Designing a minibinder against a DUF1905 protein

The target is a DUF1905 domain-containing protein from Alphaproteobacteria: MSGESTVLFQFEAEVIHWRGPSPYFFAPIPEPHGEEIKKVAKFATYGWGVIPVEATIDGFMFGTSLFPKDGSYLLPLKDDVRRKCNLTAGDSISASIAIHLRGR

The starting binder has 70 residues: QPPPRLSEARYRDLLRRVRRIDPAIADEVRRRAPEPELEAVRRALGAFAGQLSSRMDDDDFDVFMAVMLQ

Modelled complex:
Amino acid sequence: MSGESTVLFQFEAEVIHWRGPSPYFFAPIPEPHGEEIKKVAKFATYGWGVIPVEATIDGFMFGTSLFPKDGSYLLPLKDDVRRKCNLTAGDSISASIAIHLRGR
Amino acid sequence: QPPPRLSEARYRDLLRRVRRIDPAIADEVRRRAPEPELEAVRRALGAFAGQLSSRMDDDDFDVFMAVMLQ
């Protein structure tokens, strides 16, 4: 407890290819984790509702941010992550994320 | 059901970030979306996504994607 302010979440998701105006690949965070993240979001977000995280998939660790969508959050999967983990839309992943909370 | 809008503060922040990358693109986005109506802003940004993406830092990417996902 000595001053550490990190919350960990582990989840499984299916990779999606979001088709919006700027298409991108995401892992949607399932409930109940979306609700749990929402409870700490105000201590972690840096404007626009975006939450910085450290994520790990298949032992590959990367820094990114969570984006609010449809009452939960999306984990973006950038090109290097998808290449390293051999991911495409429809694939199932197991991911962990670490959210650093700003101290009191 | 009123059309979704960005707040004035968020639209100002977005345009400041785009202007830092390319002032002409920022002017054109503002011309195409004079009011911060979400769909108009998304369309205007989308038209320049390729030109902007190679110059975005992580913070700019986060704001851009937050707009596009709304």

The site combines strands and loops. The target's strands present an aromatic patch of W18, Y24, F26 and F67, while its loops supply P21, S22, W48 and K78. The binder rests mainly on its fourth helix, which holds positions 58 to 69, and its first helix also reaches target W48.

All structures and outcomes here are computed, not measured. Each variant is made from the best design so far, the reference, and its changes are carried forward only if it becomes the new reference.

The first variant combines V63→W and M68→I. Binder V63 lies against target W48, and M68 against target P21 and S22. Predicted affinity drops sharply. No reliable bound arrangement emerges, so contacts cannot show which change is responsible.

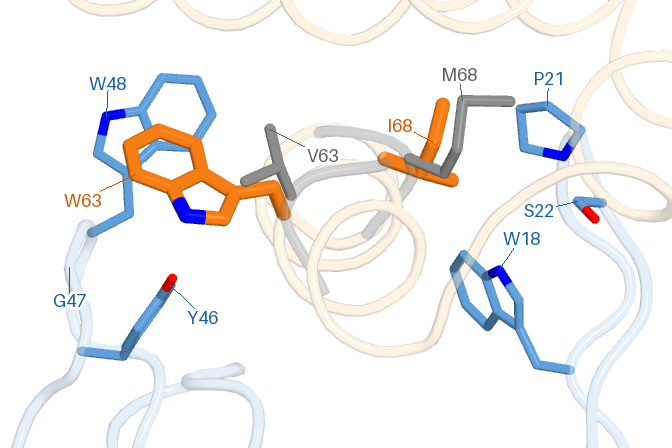
V63→W and M68→I near target P21, S22 and W48, with old side chains gray, new ones orange and target residues blue. Dashes in these pictures mark polar contacts in a single prediction; some don't hold up in repeat predictions, and the text doesn't count them.

Next come D62→S and V63→A. Binder D62 hydrogen-bonds to target S65 and touches target V50 and F67, while V63 meets target W48. With these changes, the modelled complex is much weaker. The binder's placement is uncertain, though serine may be too short to replace the aspartate.

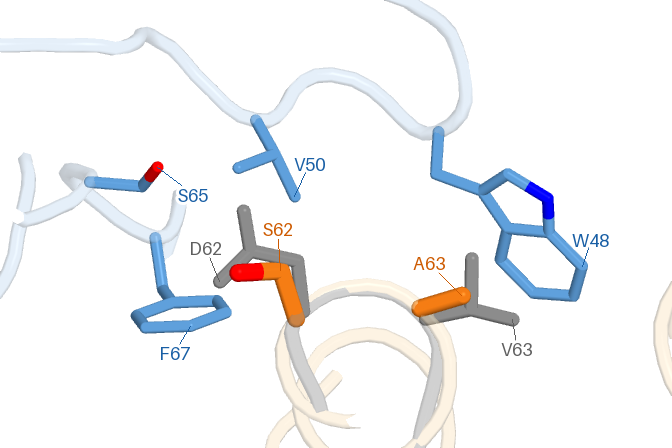
D62→S and V63→A laid onto the earlier pose, with target W48, V50, S65 and F67.

Another variant pairs V63→A, beside target W48, with M65→W, where methionine touches target Y24, F26 and F67. The binder is predicted to bind more tightly and becomes the reference. A63 still meets target W48, and W65 extends the methionine's contacts to target W18 and S22. The broad indole ring probably covers the aromatic patch better, though either change could contribute.

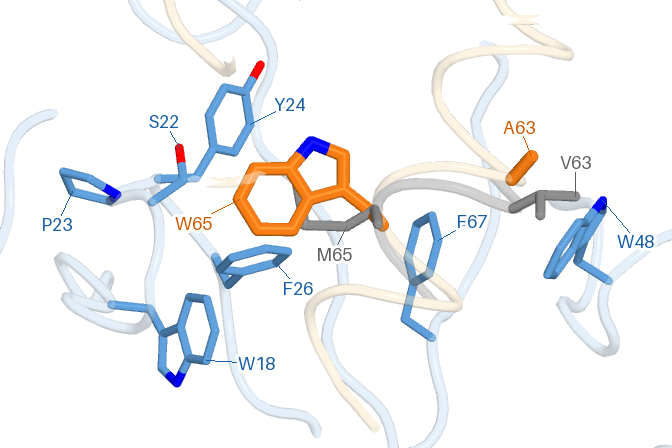
M65→W and V63→A with target W18, S22, Y24, F26, W48 and F67.

W65→M restores methionine on the aromatic patch, while M68→F replaces the residue against target P21 and S22. This binder is expected to bind far more weakly than the reference. It shifts on the target, with F68 now meeting target Y46, V50 and F67. The new ring may favor a different, poorer placement.

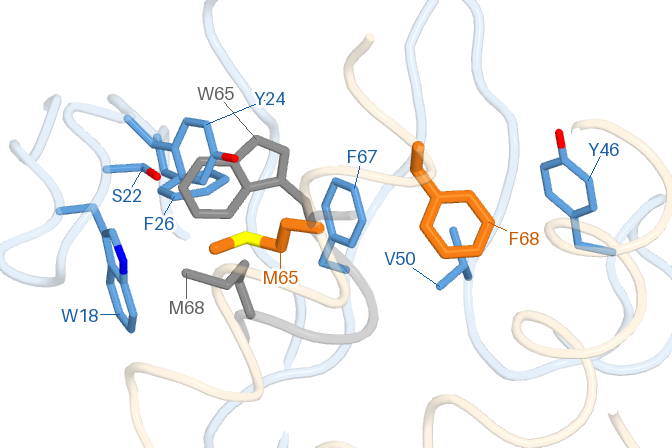
W65→M and M68→F with target W18, Y24, Y46, V50 and F67.

Now W65→M is made alone, removing the ring that spans target W18, S22, Y24, F26 and F67. Computed affinity decreases. The binder moves, and methionine misses target W18 and S22. This supports a benefit from the tryptophan itself, and suggests that M68→F deepened the previous loss.

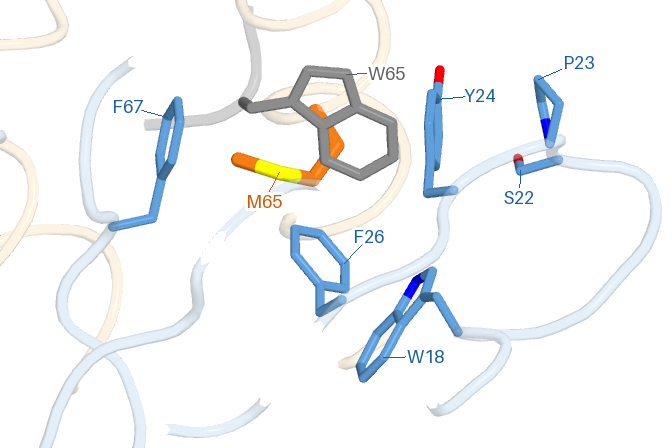
W65→M with target W18, S22, Y24, F26 and F67.

The next pair is R10→Q and F61→Y. In the first helix, R10 lies against target W48 and hydrogen-bonds to the backbone of target G47. Binder F61 touches target Y24, F67, P76 and K78. The predicted complex is far weaker. Q10 loses the backbone bond, while Y61 gains a hydrogen bond to target Y24 but leaves target F67 and P76. Either loss could outweigh the new bond.

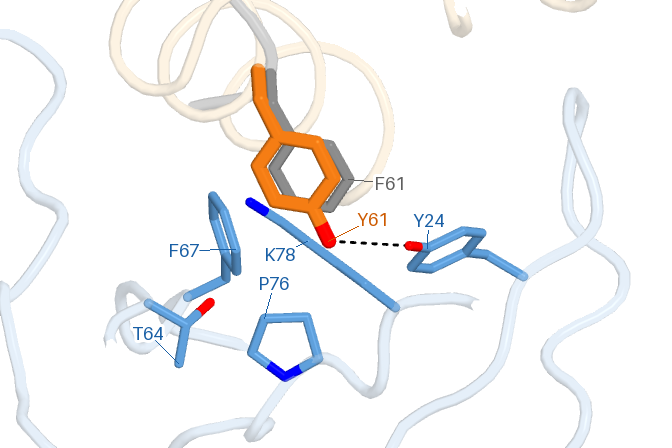
F61→Y with target Y24, F67, P76 and K78.

L6→F alters a loop residue that grazes target W48, and R42→K a third-helix residue resting on target P21. In the model, the binder holds much more loosely. F6 finds no lasting contact, and K42 still meets target P21. These small differences do not explain so large a drop.

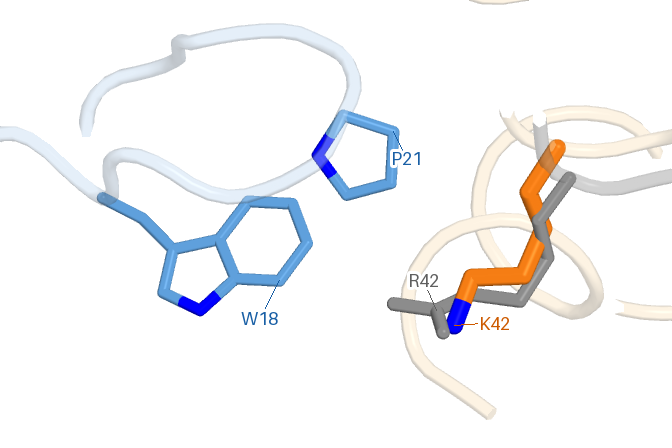
R42→K with target W18 and P21.

D59→S replaces an aspartate that only brushes target Y46. This binder is predicted to bind more strongly than the reference and takes its place. S59 remains at the fringe, but binder D62 regains contact with target F67. Removing a nearby negative charge may help D62 settle.

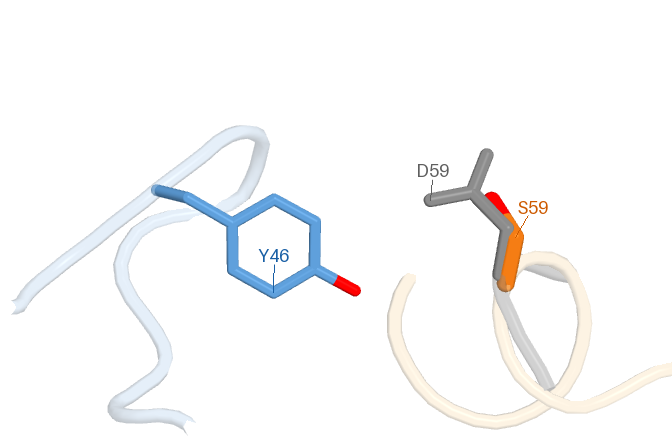
D59→S beside target Y46.

W65→I puts a branched aliphatic side chain where the indole covers the aromatic patch. Predicted affinity falls steeply. The binder shifts, and I65 reaches only target Y24 and F67. Like methionine, isoleucine seems to lack the breadth this surface needs.

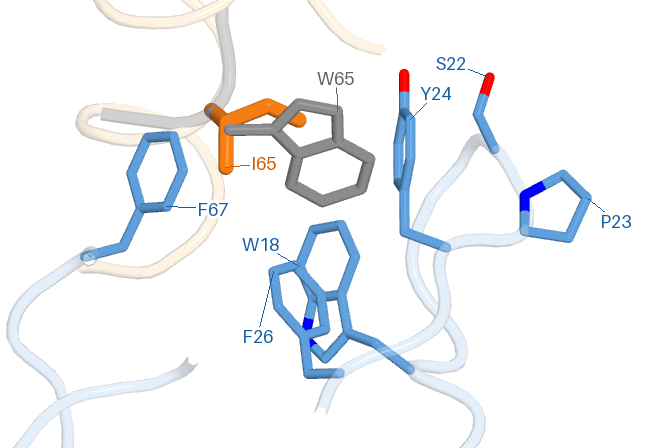
W65→I with target W18, S22, Y24, F26 and F67.

A63→L enlarges the small residue against target W48. The computed complex is much weaker. L63 still touches that tryptophan, but binder D13 and L14 lose it, and R10 loses its bond to target G47. The extra bulk probably keeps the first helix from closing around this target loop.

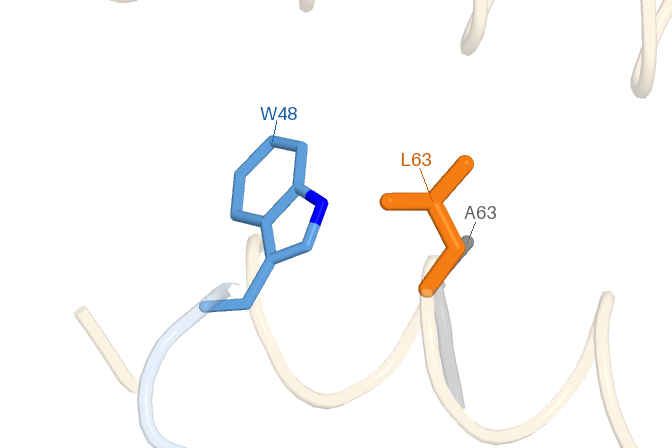
A63→L beside target W48.

R10→Q returns with S59→P, replacing the arginine bonded to target G47 and the serine skimming target Y46. The binder is expected to bind far more loosely. The backbone bond disappears again, as does the salt bridge from binder D58 to target K78. Glutamine may lack the reach, and proline may distort the fourth helix, but their effects are not separated.

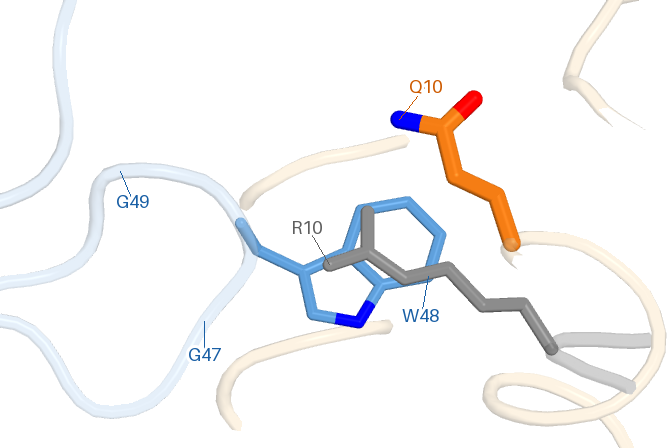
R10→Q with target G47, W48 and G49.

G46→A adds a methyl group in the third helix, where glycine scarcely reaches target P21 and S22. With it, W65→Y swaps the ring on the aromatic patch. This binder binds more strongly in the prediction and becomes the reference. A46 rests against target P21. Y65 gives up target F26 but hydrogen-bonds to both the backbone and side chain of target S22. The added packing, the hydroxyl's bonds or both could explain the gain.

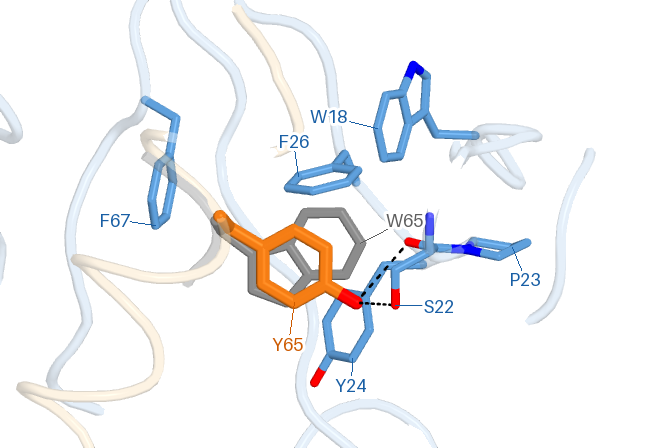
W65→Y with target W18, S22, Y24, F26 and F67.

F61→M removes the ring nestled among target Y24, F67, P76 and K78. Modelled affinity decreases greatly. M61 makes only glancing contact with target F67, suggesting that a flexible chain cannot fill this space as a flat phenyl ring does.

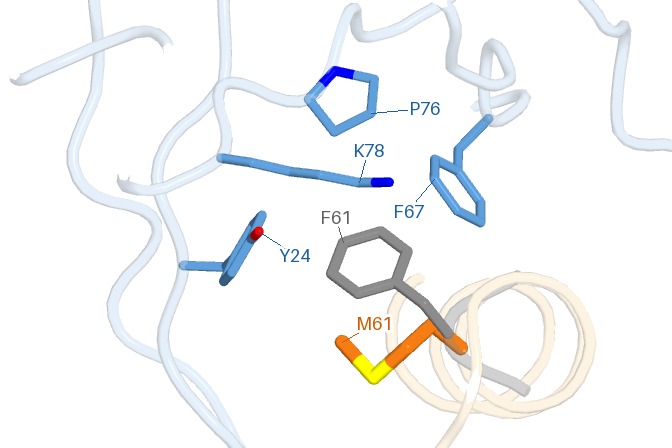
F61→M with target Y24, F67, P76 and K78.

D62→E lengthens the acid that now hydrogen-bonds to target Y46 and S65, while Y65→W removes the hydroxyl bonded to target S22. The complex is predicted to be much weaker. E62 keeps its bond to target S65 but loses target Y46 and F67, and W65 touches target S22 without bonding. Both positions plausibly depend on precise polar geometry, though neither is tested alone here.

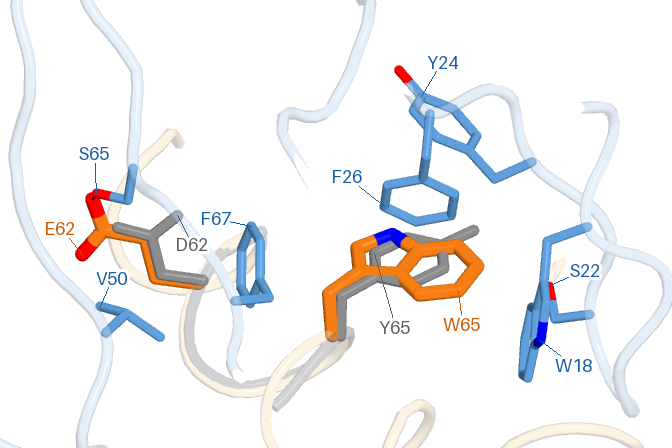
Y65→W and D62→E with target W18, S22, V50, S65 and F67.

A63→M and Y65→I change the residues facing target W48 and the aromatic patch, respectively. The modelled binder holds far more loosely. I65 retains only target W18 and F67. M63 still meets target W48, but the binder's links to target G47 and K78 break. This fits the earlier results with bulk at 63 and no ring at 65.

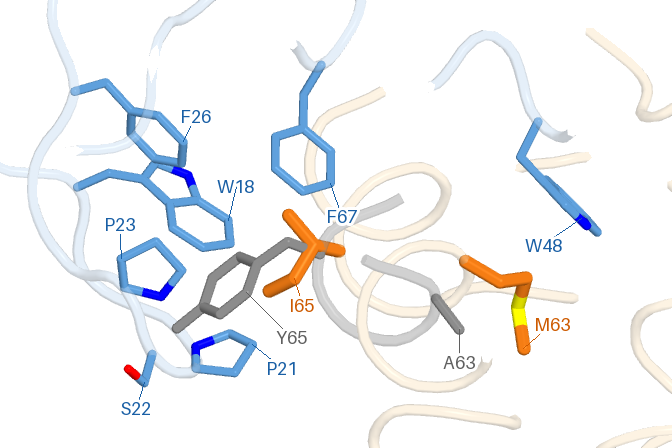
Y65→I and A63→M with target W18, S22, W48 and F67.

R42→V and S59→L place hydrophobic side chains where arginine meets target P21 and serine brushes target Y46. This binder is computed to bind much more weakly than the reference. It has no dependable placement, which leaves the cause open.

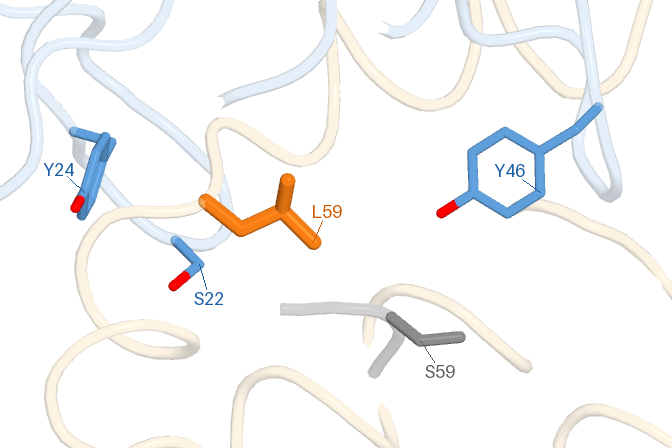
S59→L laid onto the earlier pose, with target S22, Y24 and Y46.

D13→Y replaces the first-helix aspartate that hydrogen-bonds to target W48. Expected affinity drops sharply. Y13 has no stable partner, the binder shifts, and its L6 and L14 leave target W48. A compact acceptor for the indole NH probably helps position this whole corner.

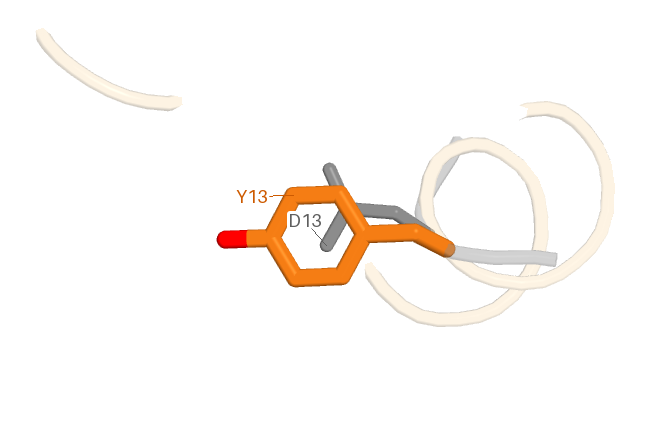
D13→Y, with the old binder laid onto the new pose.

R10→L removes the arginine at target G47 and W48, and M68→T shortens the residue touching target W18, P21 and S22. The predicted complex is far weaker, and its geometry is uncertain. Leucine's side chain cannot hydrogen-bond and threonine has less reach, so either could be responsible.

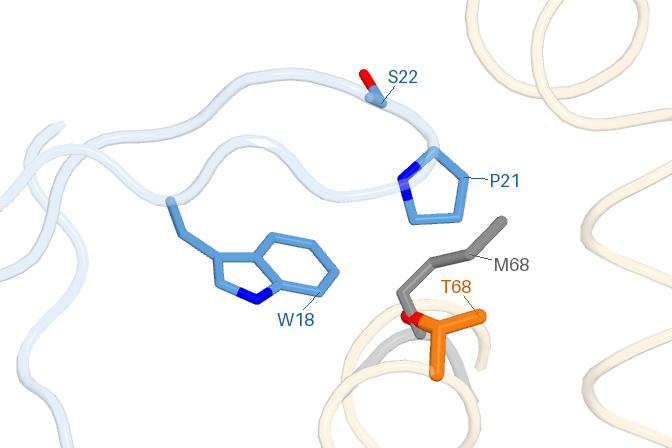
M68→T with target W18, P21 and S22.

The best design carries G46→A, D59→S, V63→A and M65→Y, and is predicted to bind far more strongly than the start. Its sequence is: QPPPRLSEARYRDLLRRVRRIDPAIADEVRRRAPEPELEAVRRALAAFAGQLSSRMDDSDFDAFYAVMLQ

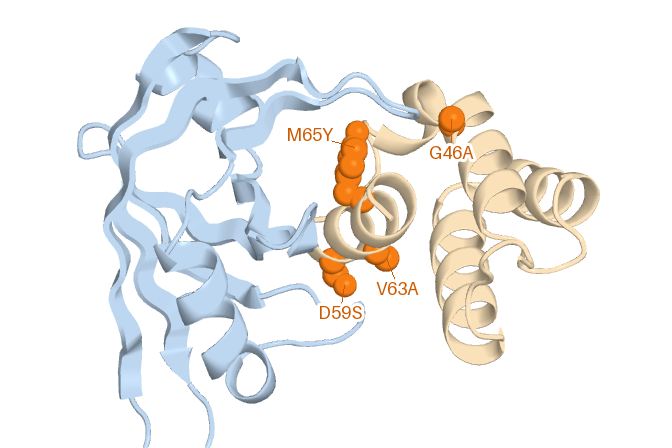
The final complex, with the target pale blue, the binder pale orange and side chains that differ from the start as orange spheres.

The predictions favor a binder helix that lays rings on the target's aromatic strands: phenylalanine at 61, and tryptophan or tyrosine at 65, where tyrosine also bonds to target S22. Binder M68 and L69 extend this hydrophobic surface. The best design also keeps D62 bonded to target Y46 and S65, and D58 paired with target K78.

Around target W48, they favor a small alanine at binder position 63, with R10 and D13 supplying hydrogen bonds to that loop. At the edges, serine is preferred to aspartate at 59, and the best design sets R42 and A46 against target P21. The clearest things to avoid are bulk at 63, losing the ring at 61 or 65, and trading the aspartate at 13 for a large aromatic. Replacements at 10, 42, 62 and 68 also fare poorly in the predictions, although each comes paired with another change.